# Side-chain replacements in a minibinder against a putative NAD(P)H nitroreductase

Target, a putative NAD(P)H nitroreductase from Pseudomonadota: MEAMEALTKRVSGSVLIDPAPDELELHSILSAAIRAPDHGRLRPWRFTVVRGAARQRLGELMAAAYKRRHPDATPAQIDKERGKPLRAPLLLVVAAKVDEHSNIPVIEQVLSAGAAAQNVMVAAFALGFGCAWKTGDAAYDPEIKSAFDLAPTDAIDGFLYLGSNASPPAPSAPLDPSDHVVEWPDQAS

Starting minibinder, 67 residues: MTAYQYLYNEMDDLIDMVKYEEIPLEEALAKAEKVMEEVEENGFSEDERDVIEILYQEFMEAVEANQ

The site on the target comprised a loop from Val11 to Ile17, a helical stretch from Ala76 to Arg87, the strand residue Lys134 and a loop from Pro169 to Ser172. It mixed positive charges (Lys80, Lys84, Arg87, Lys134) with nonpolar side chains (Val15, Ile17, Leu86). The starting binder's helix 1 bridged the target's first loop and helical stretch, while its helix 3 lay against target Ala76 to Lys80.

All structures and binding outcomes described here were computed, not measured. Each step made replacements in the baseline, meaning the best design up to that point.

## Step 1: p.Met1Tyr + p.Gln5Ile

Met1, at the binder's tip, rested on target Ile17, and Gln5 in helix 1 lay against target Leu86. Predicted binding strength for this variant was far lower than for the baseline. No reliable binding arrangement emerged, so the contacts could not explain the loss or assign it to either replacement.

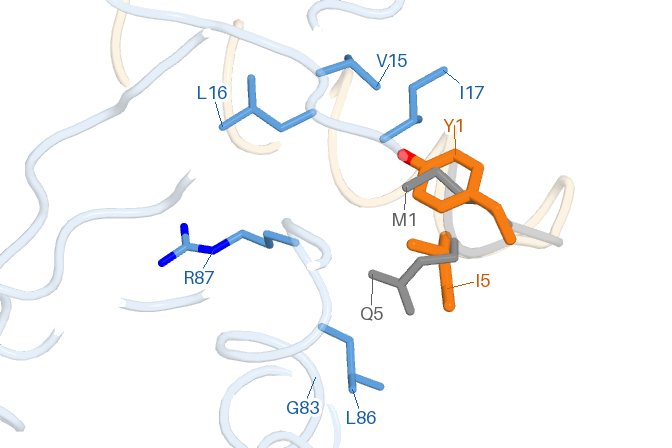
Close-up of p.Met1Tyr + p.Gln5Ile near target Ile17 and Leu86, with old side chains in gray, new ones in orange and target residues in blue. In every panel, a dashed line is a polar contact in that particular model; a bond that most other predictions lack is treated as absent in the text.

## Step 2: p.Asp13Glu + p.Asp50Tyr

Binder Asp13, in helix 1, hydrogen-bonded to target Ser14 and the Val15 backbone and formed a salt bridge with target Arg87. Asp50, in helix 3, only grazed target Ala76. The variant was modelled as a much worse binder than the baseline, and its position on the target was uncertain. The longer glutamate may have fitted poorly against the target loop, although the tyrosine could also have been responsible.

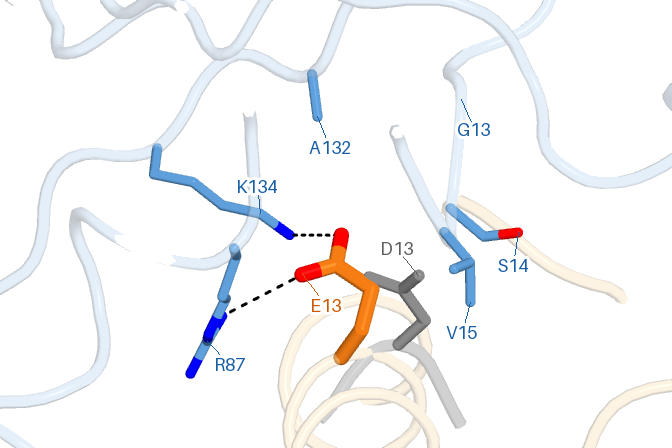
The p.Asp13Glu replacement beside target Ser14, Val15 and Arg87.

## Step 3: p.Asn9Glu

Asn9, in the binder's helix 1, sat against target Val15 and Arg87 and hydrogen-bonded to the latter's backbone. In the prediction, p.Asn9Glu rendered the binder far less potent at binding the target. No dependable complex was obtained. Glutamate is longer than asparagine and cannot donate a side-chain hydrogen bond, so it probably suited this spot badly despite the positive charge nearby.

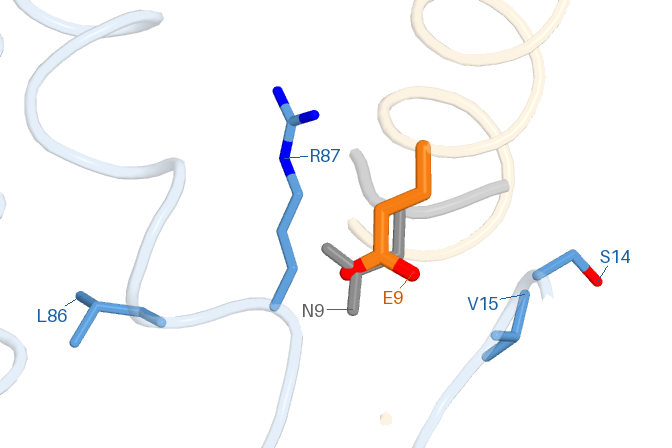
The p.Asn9Glu replacement with target Val15, Leu86 and Arg87.

## Step 4: p.Glu10Arg + p.Asp16Ile

On the binder's helix 1, Glu10 brushed target Val15 and Asp16 formed a salt bridge with target Lys134. Computed binding by the variant trailed that of the baseline. The new side chains could not be placed with confidence. Isoleucine cannot form a salt bridge, which offered a plausible cause, but its effect was not separated from the arginine's.

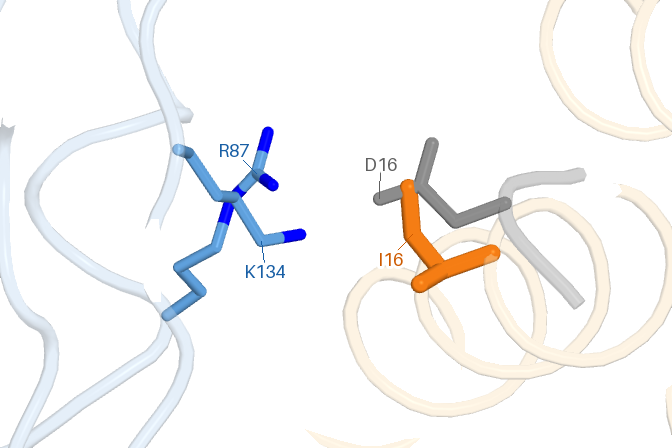
The p.Asp16Ile replacement near target Arg87 and Lys134.

## Step 5: p.Glu22Arg

Glu22 lay in a binder loop and had no lasting contact with the target. Binding strength for the p.Glu22Arg variant was predicted to be higher than for the baseline. The arginine just reached target Ser12, and binder Asp16 gained a salt bridge with target Arg87. So light a touch hardly explained the gain; reversing the charge may have shifted how the neighbouring helix settled. The replacement was carried forward.

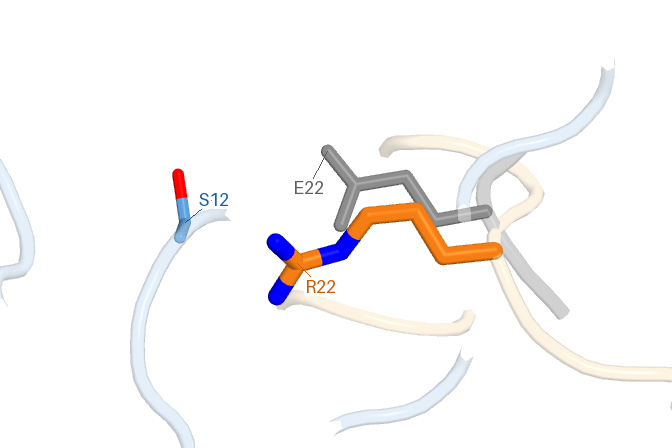
The p.Glu22Arg replacement and target Ser12.

## Step 6: p.Tyr8Phe

Binder Tyr8, in helix 1, lay over target Lys80 and Gly83 and hydrogen-bonded to the target backbone at Lys80 and Lys84. The variant was modelled as about as good a binder as the baseline. Phenylalanine kept the packing without the hydrogen bonds, and binder Asp16 now also packed against target Lys134. This suggested that the ring mattered more than its hydroxyl. The baseline retained Tyr8.

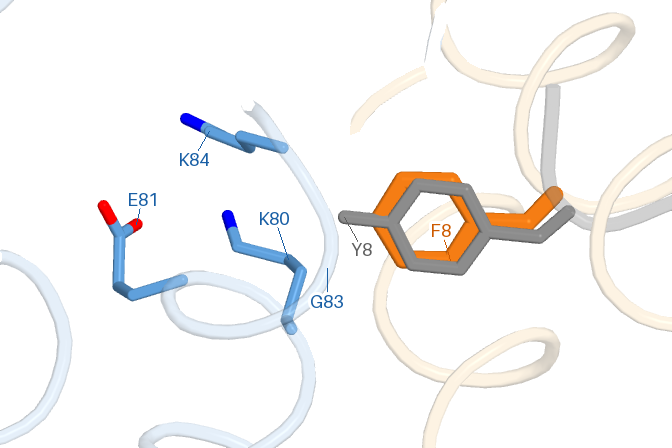
The p.Tyr8Phe replacement beside target Lys80, Gly83 and Lys84.

## Step 7: p.Asp16His + p.Arg22Met

Binder Asp16 formed salt bridges with target Arg87 and Lys134, while binder Arg22 skimmed target Ser12. Together, the replacements were predicted to make the binder less potent at binding. His16 kept only a faint contact with target Lys134, and Met22 had no stable partner. Losing the salt bridges, losing the recently added arginine, or both could have accounted for the decline.

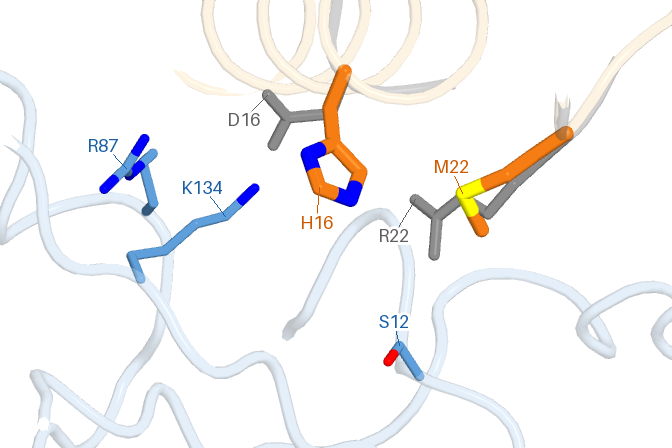
The p.Asp16His + p.Arg22Met replacements with target Ser12, Arg87 and Lys134.

## Step 8: p.Gln5Met + p.Tyr8Phe + p.Asp12Glu

Along the binder's helix 1, Gln5 touched target Leu86, Tyr8 engaged target Lys80, Gly83 and Lys84, and Asp12 formed a salt bridge with target Arg87. Predicted binding by the variant fell short of the baseline's.

Met5 and Phe8 preserved the earlier packing, and the ring, now without hydrogen bonds, also reached target Arg87. Binder Asn9 gained a hydrogen bond to that arginine, but Glu12 lay against it with no salt bridge. Since p.Tyr8Phe alone had been neutral, the lost charge pair was a likely cause, though Met5 could not be excluded.

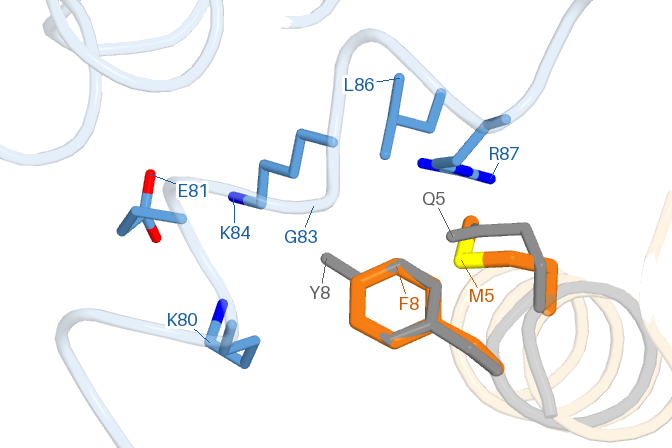
The p.Gln5Met + p.Tyr8Phe replacements near target Lys80, Gly83, Leu86 and Arg87.

## Step 9: p.Arg22Tyr + p.Val51Ala + p.Leu55Ile

Binder Arg22 lightly touched target Ser12. In helix 3, Val51 nestled against target Ala76, Asp79 and Lys80, and Leu55 against the same lysine. Computed binding strength for the variant was far below the baseline's, and no trustworthy placement was found. Shrinking one nonpolar side chain and reshaping another may have loosened the packing around target Lys80, with the loss of binder Arg22 possibly adding to the cost.

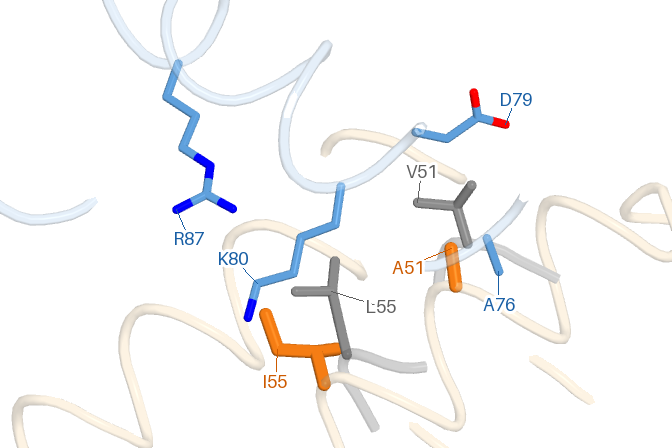
The p.Val51Ala + p.Leu55Ile replacements beside target Ala76, Asp79 and Lys80.

## Step 10: p.Tyr6Arg + p.Asp13Glu + p.Val51Tyr

In the binder's helix 1, Tyr6 covered target Val15 and Asp13 engaged target Ser14 and Arg87. Binder Val51 met target Ala76, Asp79 and Lys80. The variant was predicted to be a far worse binder than the baseline. Its contacts could not be established. Tyrosine may have been too bulky at position 51, but Arg6 also put a charge beside a nonpolar patch, and Glu13 had already featured in a large loss.

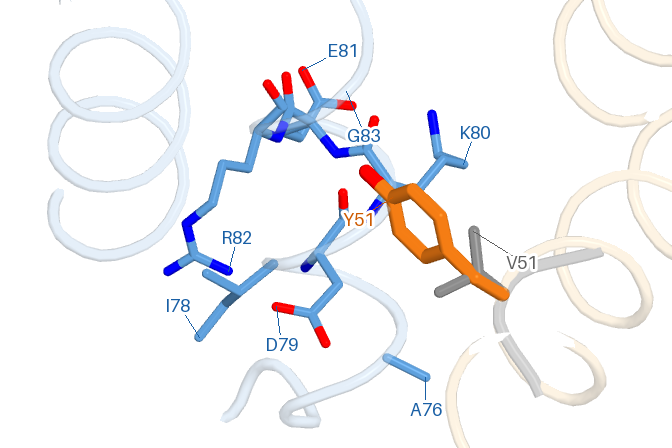
The p.Val51Tyr replacement, laid onto the earlier design's pose, with target Ala76, Asp79 and Lys80.

## Step 11: p.Glu10Leu + p.Asp13Val

Binder Glu10 made only glancing contact with target Val15, while binder Asp13 hydrogen-bonded to target Ser14 and paired with target Arg87. In the model, these replacements rendered the binder far more potent at binding the target.

Leu10 packed against target Val15, and Val13 against target Ser14 and Val15. Binder Tyr8 gained contact with target Arg87, and binder Arg22 hydrogen-bonded to the backbone of target Ala170. The salt bridges from binder positions 13 and 16 to target Arg87 disappeared. Covering the loop with nonpolar side chains probably outweighed those polar contacts, since acidic groups pay a price for leaving water. Neither replacement was tested alone, and both entered the baseline.

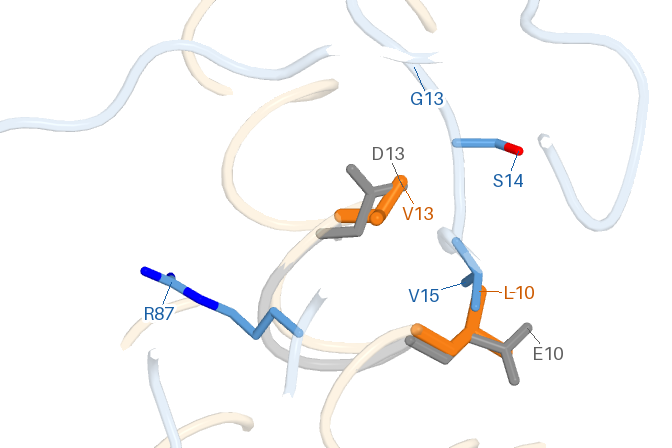
The p.Glu10Leu + p.Asp13Val replacements with target Ser14, Val15 and Arg87.

## Step 12: p.Val13Leu + p.Met17Leu + p.Ile54Val

Binder Val13 lay on target Ser14 and Val15, and binder Met17 grazed target Ala170. Ile54, in helix 3, touched target Ala76, Gln77 and Lys80. Predicted binding by the variant surpassed that of the baseline.

Leu13 packed against target Ser14 alone, Leu17 had no persistent contact, and Val54 kept the isoleucine's partners. Binder Asp47 also no longer sat close to the like-charged target Asp79. Relief of that repulsion may have helped, as the replaced residues' own contacts did not explain the gain. All three replacements were carried forward.

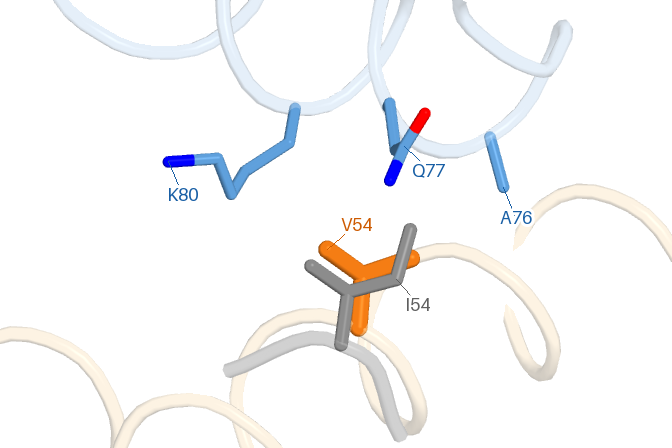
The p.Ile54Val replacement beside target Ala76, Gln77 and Lys80.

## Step 13: p.Tyr8Glu

Binder Tyr8 now spread across target Lys80, Gly83 and Arg87, with its hydrogen bonds to the target backbone intact. Modelled binding strength for the variant was much lower than for the baseline. Glu8 scarcely reached target Arg87, and binder Gln5 lost contact with target Leu86. Given that phenylalanine had been tolerated, this implied that the surface over the glycine needed a broad ring, for which a complementary charge was no substitute.

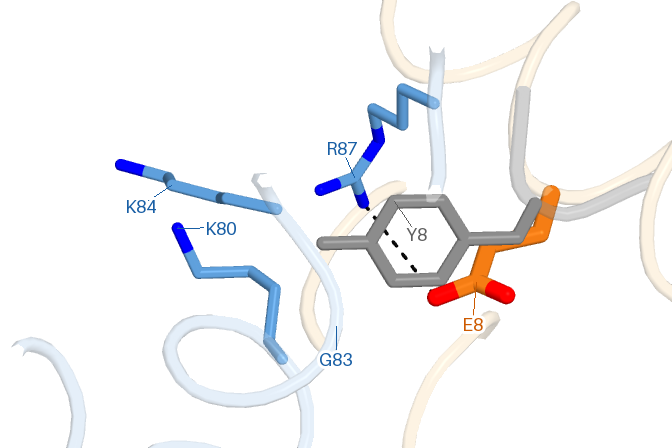
The p.Tyr8Glu replacement with target Lys80, Gly83, Lys84 and Arg87.

## Step 14: p.Tyr8Met + p.Leu13Ala

Binder Tyr8 covered the target helix around Gly83, and binder Leu13 rested on target Ser14. The variant was computed to be a far poorer binder than the baseline. Met8 only brushed target Gly83, Ala13 still touched target Ser14, and binder Asn9 lost its packing against target Val15. The missing ring was again a likely cause, although the smaller alanine may have contributed.

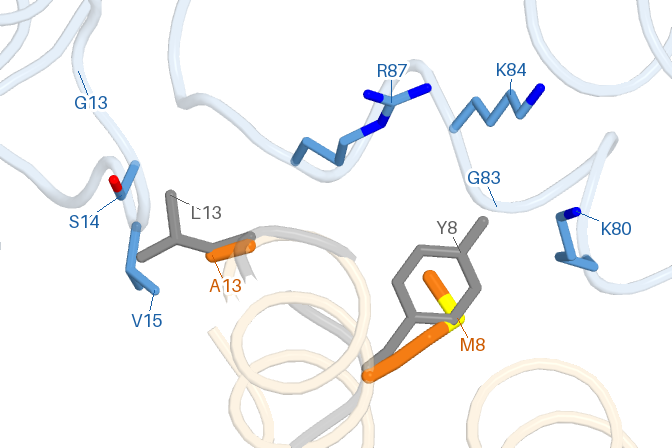
The p.Tyr8Met + p.Leu13Ala replacements near target Ser14, Val15, Gly83 and Arg87.

## Step 15: p.Asp12Thr + p.Val51Ser

Binder Asp12 lay against target Arg87 in a salt bridge, and binder Val51 touched target Asp79 and Lys80. The pair of replacements was predicted to leave the binder much less potent at binding. The bound arrangement remained uncertain. Threonine removed a charge and serine removed nonpolar bulk, either of which could have undermined the interface.

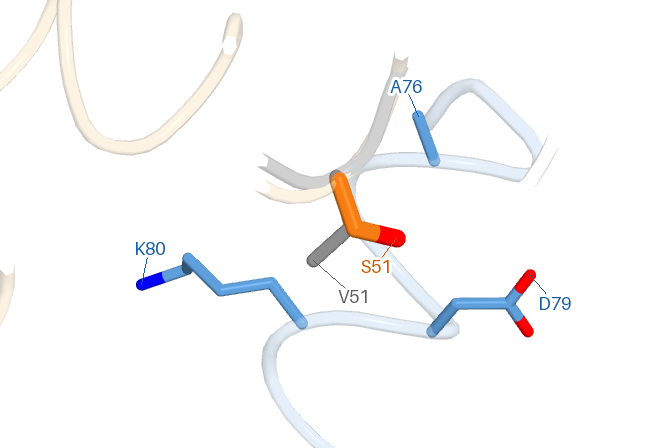
The p.Val51Ser replacement, laid onto the earlier design's pose, with target Ala76, Asp79 and Lys80.

## Step 16: p.Leu10Phe

Binder Leu10 sat against target Val15. Predicted binding by the p.Leu10Phe variant resembled that of the baseline. Phenylalanine met the same valine, suggesting that nonpolar cover mattered more here than exact shape. Leu10 was kept.

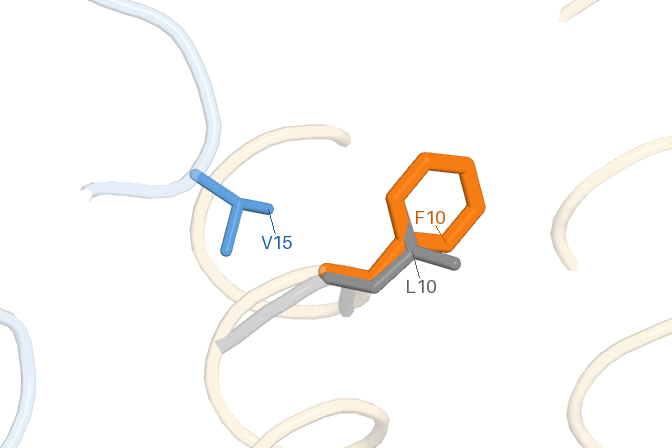
The p.Leu10Phe replacement beside target Val15.

## The final design and what the predictions favored

The best design came from step 12 and was predicted to bind far better than the start, with a confidently modelled interface. Relative to the starting binder, it carried p.Glu10Leu + p.Asp13Leu + p.Met17Leu + p.Glu22Arg + p.Ile54Val.

Final sequence: MTAYQYLYNLMDLLIDLVKYERIPLEEALAKAEKVMEEVEENGFSEDERDVIEVLYQEFMEAVEANQ

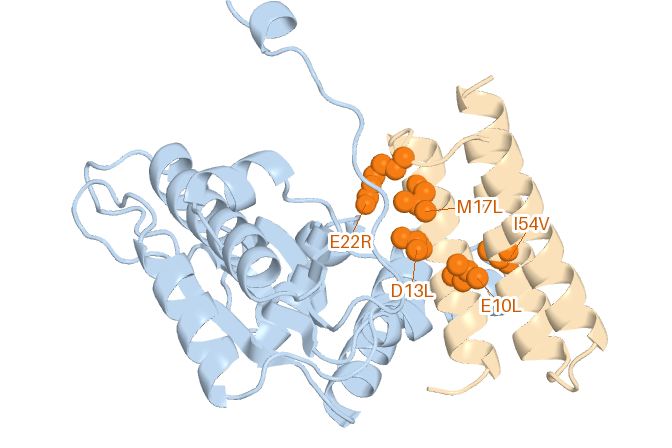
The whole final complex, with the target in pale blue, the binder in pale orange and side chains that differ from the start as orange spheres.

On the binder's helix 1, the predictions favored an aromatic ring at position 8 over target Gly83, and asparagine at 9 between target Val15 and Arg87. Toward target Ser14 and Val15 they favored keeping Tyr6 and adding nonpolar side chains: leucine or phenylalanine at 10, and leucine or valine at 13. Aspartates at 12 and 16 supplied partners for target Arg87 and Lys134.

Elsewhere on the binder, they favored arginine at 22, which ultimately hydrogen-bonded to the target backbone at Ser12 and Ala170. On helix 3, Val51, Val54 and Leu55 packed around target Lys80, while Glu58, which was never varied, paired with its charge.

The clearest thing to avoid was glutamate at binder position 8 or 9, despite the site's positive charge. Glutamate at 13, replacement of Asp12 or Asp16, and smaller or much bulkier residues at 51 also accompanied weaker predicted binding, though each was seen only alongside other replacements.